User: The surface here is a chemical patchwork: methionine, isoleucine and leucine side chains beside glycine-rich loops with exposed backbone, with arginine, lysine and histidine close by. A binder must cover the greasy parts while giving the polar parts suitable partners. The target is the PTS lactose transporter subunit IIB from Youngiibacter, and the binder is an 80-residue minibinder.
Target sequence: MIRIVLLCGGGMSTSILMKRMQAEADKRGLEAEISAFGEGHLPKVIPYADVILLGPQIRFSFRRISEECTKCGIPSAMIPHSDYGLMDGKKVLALAERLMEEGKST
Starting binder: GVSSMSEEEKEREIRRLMKELLRRRIPLLSDENGNPIGPPLDREYSESEIERMVDNFMEKERFIEKEVLIEMLREMLANQ

The two are predicted to dock like this:
Amino acid sequence: MIRIVLLCGGGMSTSILMKRMQAEADKRGLEAEISAFGEGHLPKVIPYADVILLGPQIRFSFRRISEECTKCGIPSAMIPHSDYGLMDGKKVLALAERLMEEGKST
Amino acid sequence: GVSSMSEEEKEREIRRLMKELLRRRIPLLSDENGNPIGPPLDREYSESEIERMVDNFMEKERFIEKEVLIEMLREMLANQ
């Protein structure tokens, strides 16, 4: 079970991205739990998440959030602008997997 | 098709589709359990209220490619 957390502003786009990510995970037989929170929930998300992905809505908080995640050993990254804009669940899921694999190596 | 539309044409189409969804009381968002999120849909809203709701959605969803947003809104209407 991979716990993937999206930090973003919520809304239609976040809900659709989560559904598309889950559909891709289900298609591949990957056990994934995908959830979304606003950035104010970061303290309770960190002990829960395996990987944290940031949406463009909170891009100005990226440096701060990334530093907090790194202190706690949680991989994090901004979702690429084009992947979010296209609601590309496959590429965003692949990003989460890549971050987790890189984190295991360290 | 949508790929041939100007940016202004795409914006007008998005606004038209969102107004139609709101007038039909179709929820634009659902949580993980399928429960509607957003303004209550338990009454009719005035045109000025609908315009404000659409303005808020346009700002909130400004990061989605307009072509993708149009396709999603059209699908939501078609599934009703």
């Amino acid at each position: 079970m991979i716990r993937i957390v999206l930090l973003c502003g919520g809304g239609m786009s976040t809900s659709i991205l989560m559904k598309r990510m889950q559909a891709e995970a289900d298609k591949r037989g990957l056990e994934a739990e995908i959830s979304a929170f606003g950035e104010g929930h970061l303290p309770k998300v960190i002990p829960y998440a395996d990987v944290i992905l940031l949406g463009p809505q909170i891009r100005f908080s990226f440096r701060r959030i990334s530093e907090e995640c790194t202190k706690c050993g949680i991989p994090s990254a901004m979702i690429p602008h084009s992947d979010y804009g296209l609601m590309d669940g496959k590429k965003v899921l692949a990003l989460a997997e890549r971050l987790m694999e890189e984190g295991k190596s360290t | 098709g949508v790929s041939s539309m100007s940016e202004e044409e795409k914006e007008r189409e998005i606004r038209r589709l969102m107004k139609e969804l709101l007038r039909r009381r179709i929820p634009l968002l659902s949580d993980e359990n399928g429960n509607p999120i957003g303004p209550p849909l338990d009454r009719e809203y005035s045109e000025s209220e609908i315009e404000r709701m659409v303005d808020n959605f346009m700002e909130k969803e400004r990061f989605i490619e307009k072509e993708v947003l149009i396709e999603m809104l059209r699908e939501m209407l078609a599934n009703q």
What does the starting interface look like?

Expert: Every structure and every binding effect discussed here is a computer prediction, not a measurement; whether any design really binds is unknown. In the starting model, the binder's L28 and L29 sit in a loop against the target's M12. E61, at the end of a helix, hydrogen-bonds to M12 and S13. The loop from R62 to E65 runs past the target's R59, Y84, G85 and M87, and the next helix brings V68, M72, L73 and M76 to the site.

User: Start with the binder's I64, in that loop, where it packs on the target's S13 and M87. Is I64→V an upgrade?

Expert: Yes, a predicted upgrade, and the new reference. V64 keeps the contact with M87 but gives up S13, which E61 now packs against. Valine is one carbon smaller and still nonpolar, so a slightly slimmer greasy side chain probably suits this spot better.

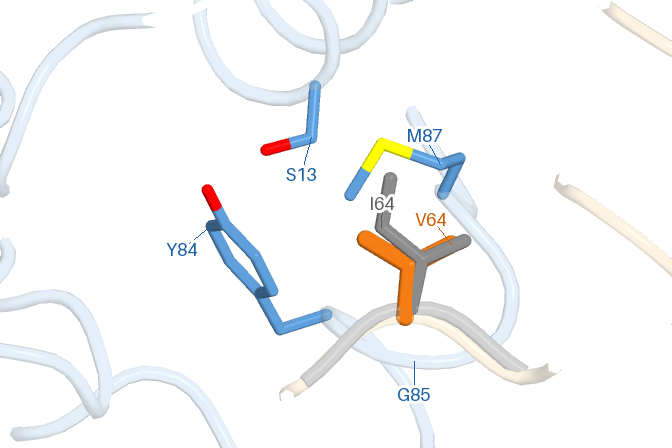
I64→V in the binder, with the old side chain in gray, the new one in orange and the target's S13, Y84, G85 and M87 in blue. Only one of the repeated predictions is pictured each time, with dashes for its possible hydrogen bonds; the description keeps to bonds found in a majority of the models.

User: Next door, E65 packs on the target's G85 and L86, and its backbone hydrogen-bonds with the backbone of G85. If E65→F were made, would you call the result a stronger or weaker binder?

Expert: Stronger, by prediction, so F65 joins V64 in the reference. The backbone hydrogen bond with G85 survives, and the ring now packs on H81 and S82 as well as G85 and L86. The likely gain is a broad nonpolar surface where a charged side chain had made less contact.

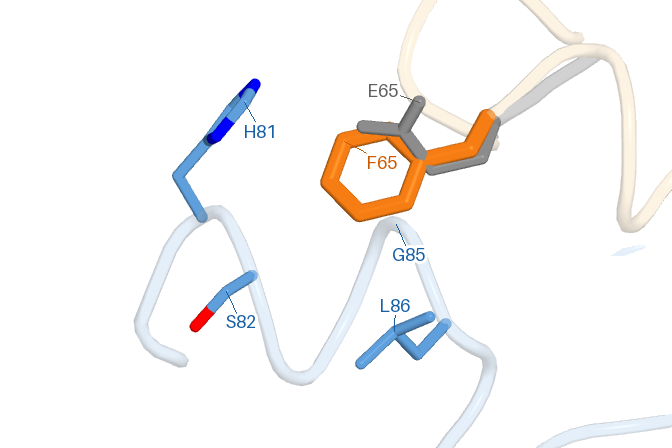
E65→F in the binder, beside the target's H81, S82, G85 and L86.

User: F63 packs on the target's P56, Q57, R59 and Y84, while V68, on the following helix, touches L86. Pick the right word for the F63→Q/V68→A variant's binding: stronger or weaker?

Expert: Weaker, and by a large predicted margin; the reference stays. Q63 gains hydrogen bonds to H81 through both backbone and side chain, but loses Q57 and R59. A68 still reaches L86. Swapping a large aromatic for a polar side chain may be costly, though this pair can't show how much each mutation contributes.

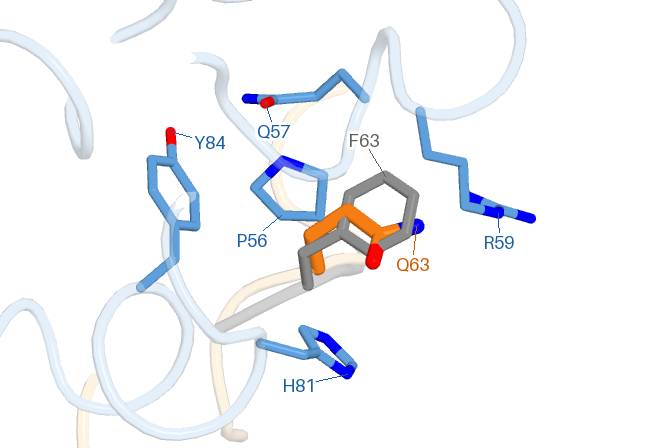
F63→Q in the binder, near the target's P56, Q57, R59, H81 and Y84.

User: Now a pair in two loops: L29, which packs on the target's G11 and M12, and V64, which touches Y84 and M87. Would L29→V/V64→Y be a step backward for this binder?

Expert: Yes, binding is predicted to worsen greatly, and the reference is unchanged. The model no longer places either new side chain with confidence. Tyrosine may be too bulky where valine fitted, but the two mutations came together, so the blame can't be assigned.

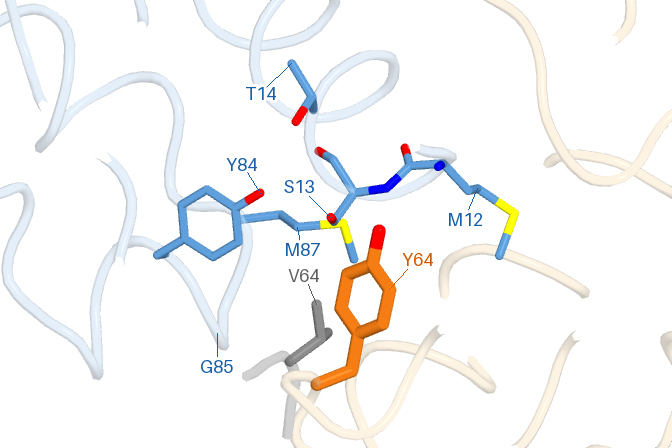
V64→Y in the binder, near the target's M12, S13, T14, Y84, G85 and M87.

User: Then take position 64 alone. If V64→S were made, would binding to the target suffer?

Expert: Yes, binding would suffer badly, according to the prediction, so V64 stays. The serine has no reliable placement, and the contacts with Y84 and M87 can't be counted on. Serine is small and polar, so it probably offers too little greasy surface for M87.

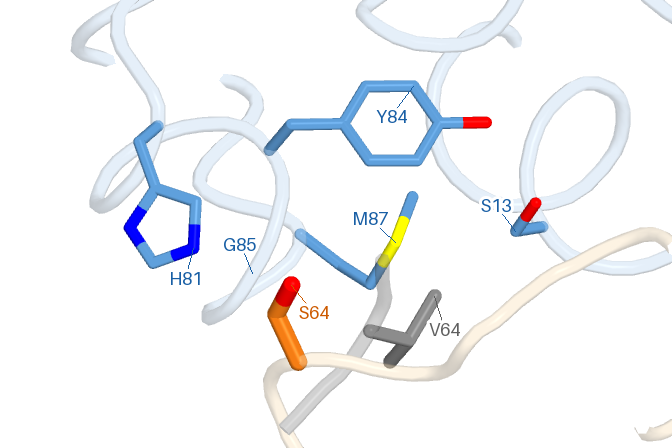
V64→S in the binder, laid onto the earlier design's pose, with the target's S13, H81, Y84, G85 and M87.

User: Position 63 by itself, too: F63 still covers P56, Q57, R59 and Y84 in the reference. Tell me whether F63→S affects how the binder binds the target.

Expert: It seems to: predicted binding weakens greatly, and F63 is retained. S63 touches only Y84, leaving P56, Q57 and R59 uncovered. The simplest inference is that serine is too small to fill the space the phenylalanine occupied.

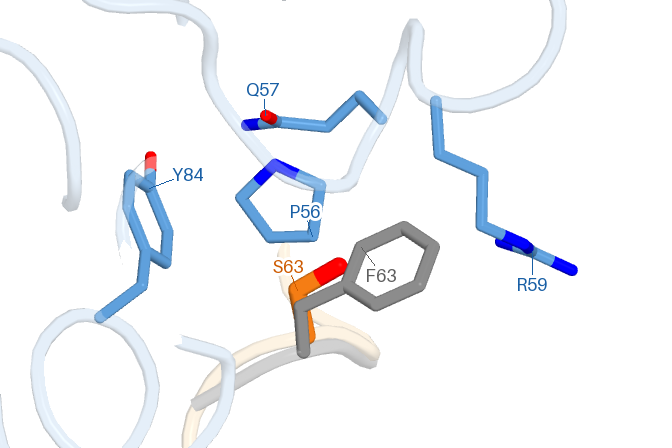
F63→S in the binder, facing the target's P56, Q57, R59 and Y84.

User: The binder's R62 sits close to the target's R59, two positive charges side by side. Is R62→P an upgrade?

Expert: No, a predicted downgrade, and a large one, so R62 remains. The mutation removes the like-charge pairing, yet the proline can't be positioned confidently. Proline's ring restricts the backbone, which may disturb a loop whose neighbors carry important contacts.

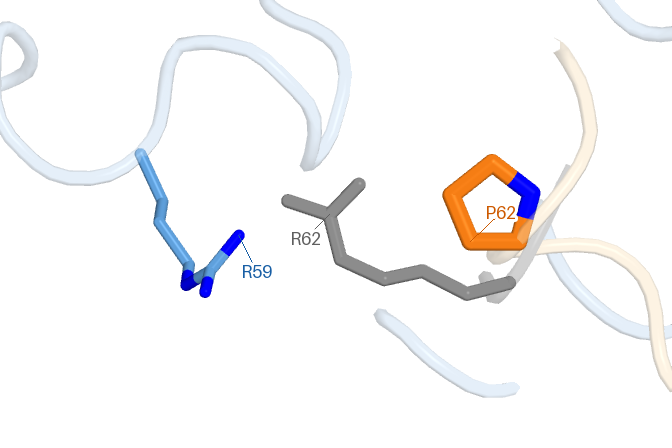
R62→P in the binder, close to the target's R59.

User: Back to L29, against G11 and M12. If L29→I were made, would you call the result a stronger or weaker binder?

Expert: Neither; the prediction is comparable to before, and the reference keeps L29. I29 holds on to M12 and exchanges G11 for I16. Isoleucine has the same size and greasiness as leucine, which probably explains the small effect.

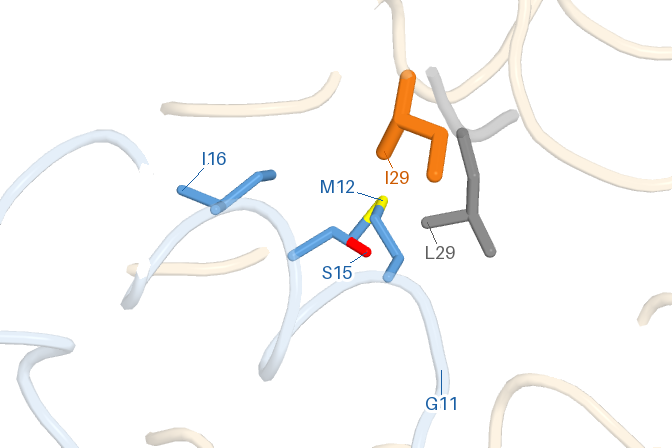
L29→I in the binder, near the target's G11, M12, S15 and I16.

User: I37 lies in a binder loop with no steady contact to the target. Pick the right word for the I37→L variant's binding: stronger or weaker?

Expert: Neither; about equal in the prediction, so I37 stays. L37 doesn't settle against the target either. V64 loses its contact with Y84 in this model, but without a clear predicted cost. Exchanging two similar nonpolar side chains away from the interface would be expected to matter little.

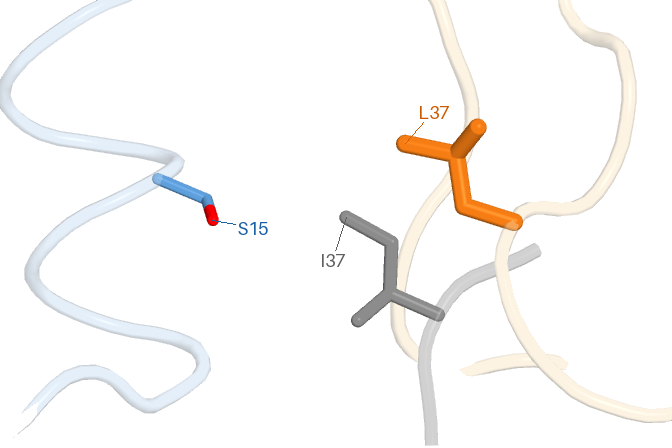
I37→L in the binder, with the target's S15 shown nearby.

User: L29 once more, this time with a charge. Would L29→K be a step backward for this binder?

Expert: No, more like standing still: predicted binding is about the same, and L29 is kept. K29 packs on the same two target residues, G11 and M12. Lysine's long carbon chain can probably stand in for leucine's greasy surface here.

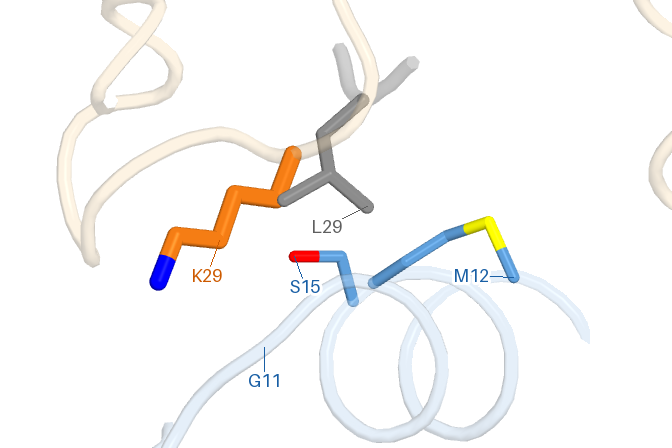
L29→K in the binder, near the target's G11, M12 and S15.

User: E61's side chain hydrogen-bonds to the backbone of M12 and S13 and to S13's side chain, while L28 makes only a marginal contact with M12. If L28→I/E61→N were made, would binding to the target suffer?

Expert: Yes, the predicted loss is large, and the reference stands. Neither new residue has a dependable position, so E61's hydrogen bonds are no longer assured. Asparagine is shorter and uncharged, so it may not replace glutamate's reach, but the pair leaves L28→I's share unknown.

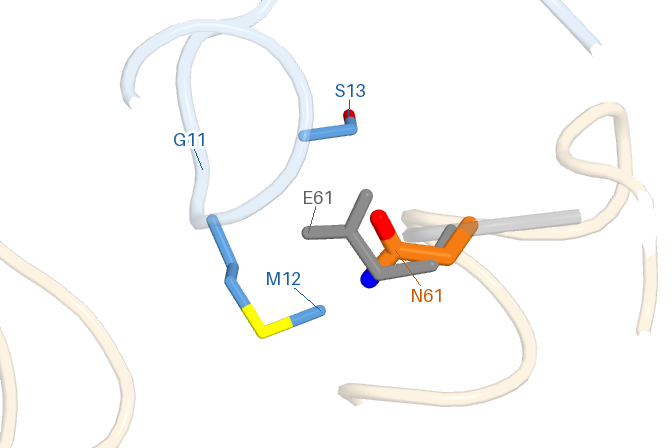
E61→N in the binder, laid onto the earlier design's pose, with the target's G11, M12 and S13.

User: Consider P39, in a loop without steady target contact, together with M72, a helix residue packing on M12, I16 and M87. Tell me whether P39→I/M72→L affects how the binder binds the target.

Expert: It seems to: predicted binding improves, and both mutations enter the reference. L72 keeps M12 and I16 but drops M87, I39 still makes no steady contact, and V64 no longer touches Y84. The contacts don't explain the gain, and nothing here separates the two mutations.

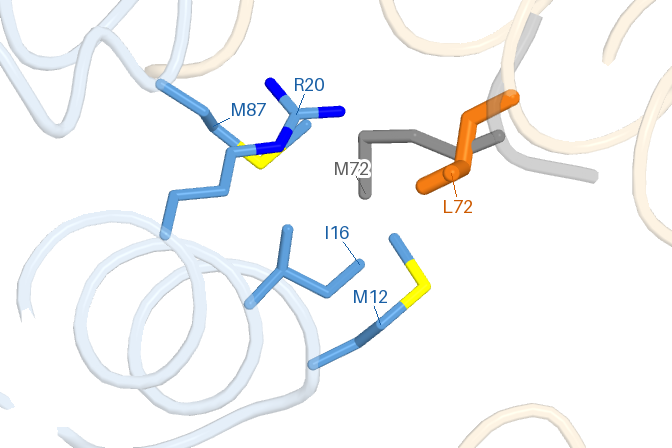
M72→L in the binder, near the target's M12, I16, R20 and M87.

User: With L72 now in place on M12 and I16, and F57 on the preceding helix also packing on M12, is F57→Y/L72→F an upgrade?

Expert: No, a predicted downgrade; the reference holds. F72 keeps both of L72's contacts, and L29 and L73 even gain some, but Y57 loses its hold on M12. That lost contact may be part of the cost, though the pair doesn't settle which mutation matters more.

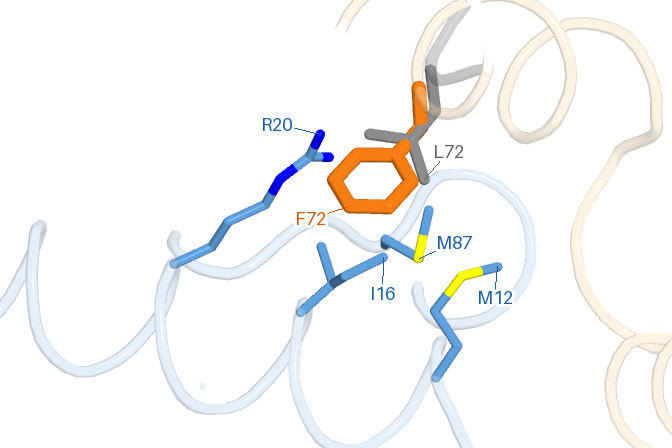
L72→F in the binder, near the target's M12, I16, R20 and M87.

User: V64 packs on M87, and F65 covers H81, S82, G85 and L86. If V64→P/F65→N were made, would you call the result a stronger or weaker binder?

Expert: Weaker, with a large predicted loss, so V64 and F65 both stay. Neither replacement is placed reliably. The pair combines a backbone-restricting proline with the loss of a large aromatic, and either could plausibly hurt; their effects can't be separated.

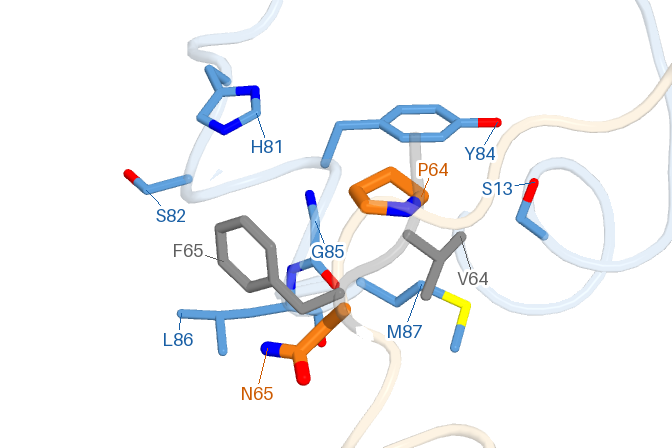
V64→P/F65→N in the binder, laid onto the earlier design's pose, with the target's S13, H81, S82, Y84, G85, L86 and M87.

User: F63 again, with a long, flexible, nonpolar replacement. Pick the right word for the F63→M variant's binding: stronger or weaker?

Expert: Neither; about equal by prediction, and F63 remains in the reference. M63 keeps P56, Q57 and Y84, trades R59 for H81, and gains a backbone hydrogen bond to H81. V64 loses M87 and F65 loses H81. Methionine is probably large and greasy enough to cover much of the same surface.

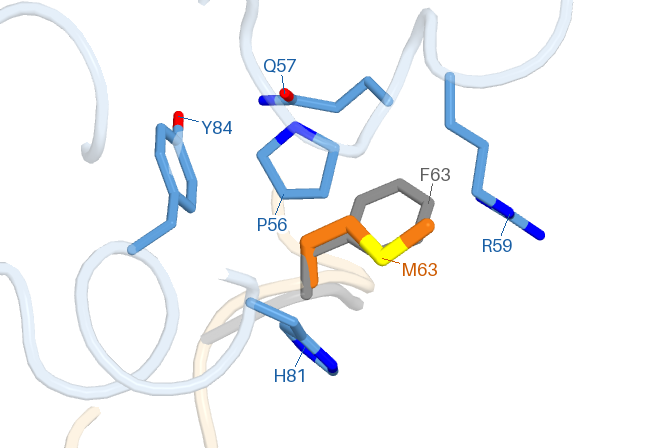
F63→M in the binder, near the target's P56, Q57, R59, H81 and Y84.

User: F57 touches just M12. Would F57→L be a step backward for this binder?

Expert: Yes, binding is predicted to worsen, so F57 stays. L57 makes no steady contact with the target. Leucine is nonpolar but smaller than phenylalanine, and probably falls short of M12.

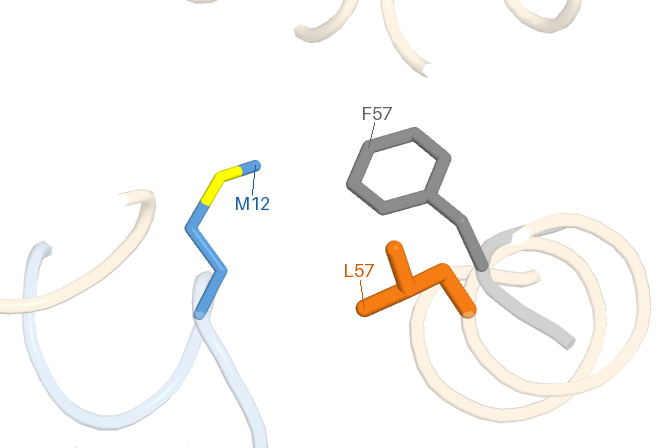
F57→L in the binder, facing the target's M12.

User: L69, on the same helix as L72, only grazes M12. If L69→F were made, would binding to the target suffer?

Expert: Yes, it would, by prediction, and L69 is kept. F69 packs properly on M12, but L72 loses its own contact there. The bulkier ring may simply crowd its neighbor, so the new contact is no net gain.

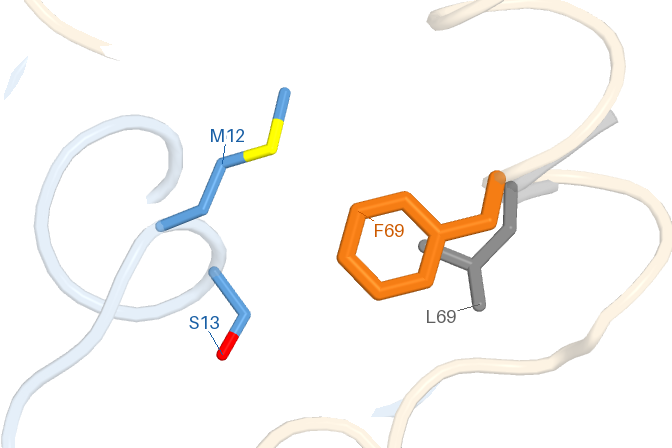
L69→F in the binder, near the target's M12 and S13.

User: What about a branched, nonpolar side chain at position 63? Tell me whether F63→L affects how the binder binds the target.

Expert: It seems to: predicted binding weakens, and F63 stays. L63 contacts P56, Q57, H81 and Y84 and gains a backbone hydrogen bond to H81, just as M63 does. The contacts therefore don't explain why leucine fares worse than methionine.

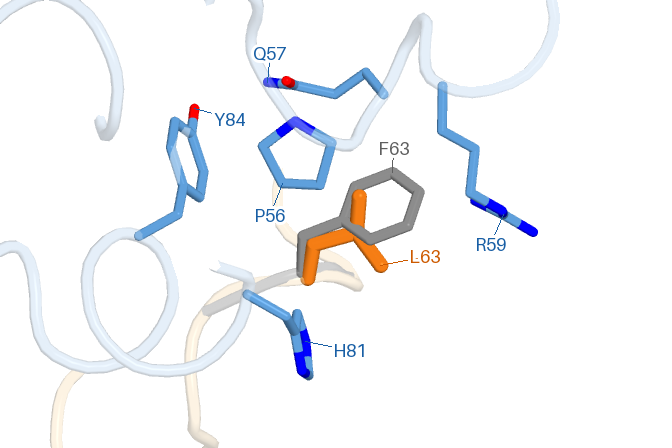
F63→L in the binder, near the target's P56, Q57, R59, H81 and Y84.

User: And a still smaller side chain at 57, where F57 meets M12: is F57→V an upgrade?

Expert: No, a predicted downgrade, leaving the reference as it was. V57 has no steady target contact. L73 and M76 pick up M12 while L72 shifts from M12 to M87, yet these changes don't appear to compensate. Valine is probably too small to do phenylalanine's job.

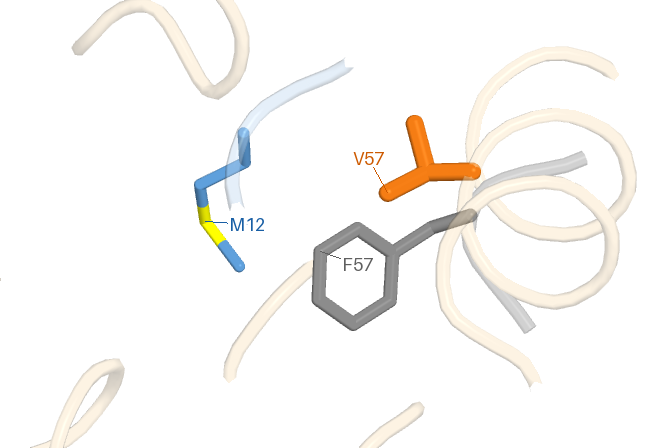
F57→V in the binder, facing the target's M12.

User: Which design comes out best, and what does this target want from a binder?

Expert: The best is the reference carrying I64→V, E65→F, P39→I and M72→L, predicted to bind far better than the starting design.
Best design: GVSSMSEEEKEREIRRLMKELLRRRIPLLSDENGNPIGIPLDREYSESEIERMVDNFMEKERFVFKEVLIELLREMLANQ

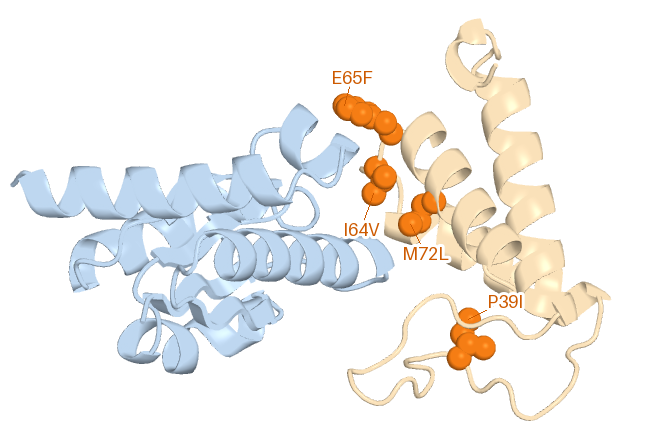
The whole complex, with the target in pale blue, the binder in pale orange and the side chains that differ from the start as orange spheres.

The predictions favor a greasy loop with a polar anchor beside it. At 63, a large nonpolar side chain suits the surface around P56, Q57 and Y84: phenylalanine or methionine holds up, leucine is weaker, and serine is much worse. At 64, valine against M87 beats isoleucine, while serine is a poor choice. At 65, phenylalanine covers H81, S82, G85 and L86 better than glutamate does.

M12 favors phenylalanine at 57; leucine and valine there lose the contact and weaken predicted binding. Position 29 is tolerant, accepting leucine, isoleucine or lysine. Leucine at 72 belongs to a winning pair, but its own share is unproven. E61's hydrogen bonds to M12 and S13 look worth keeping, though its replacement was only tried alongside another mutation.

Avoid proline at 62, and be wary of it at 64, where it was tried only in a pair. Avoid phenylalanine at 69 as well: an added contact with M12 doesn't help if it costs a neighbor its place.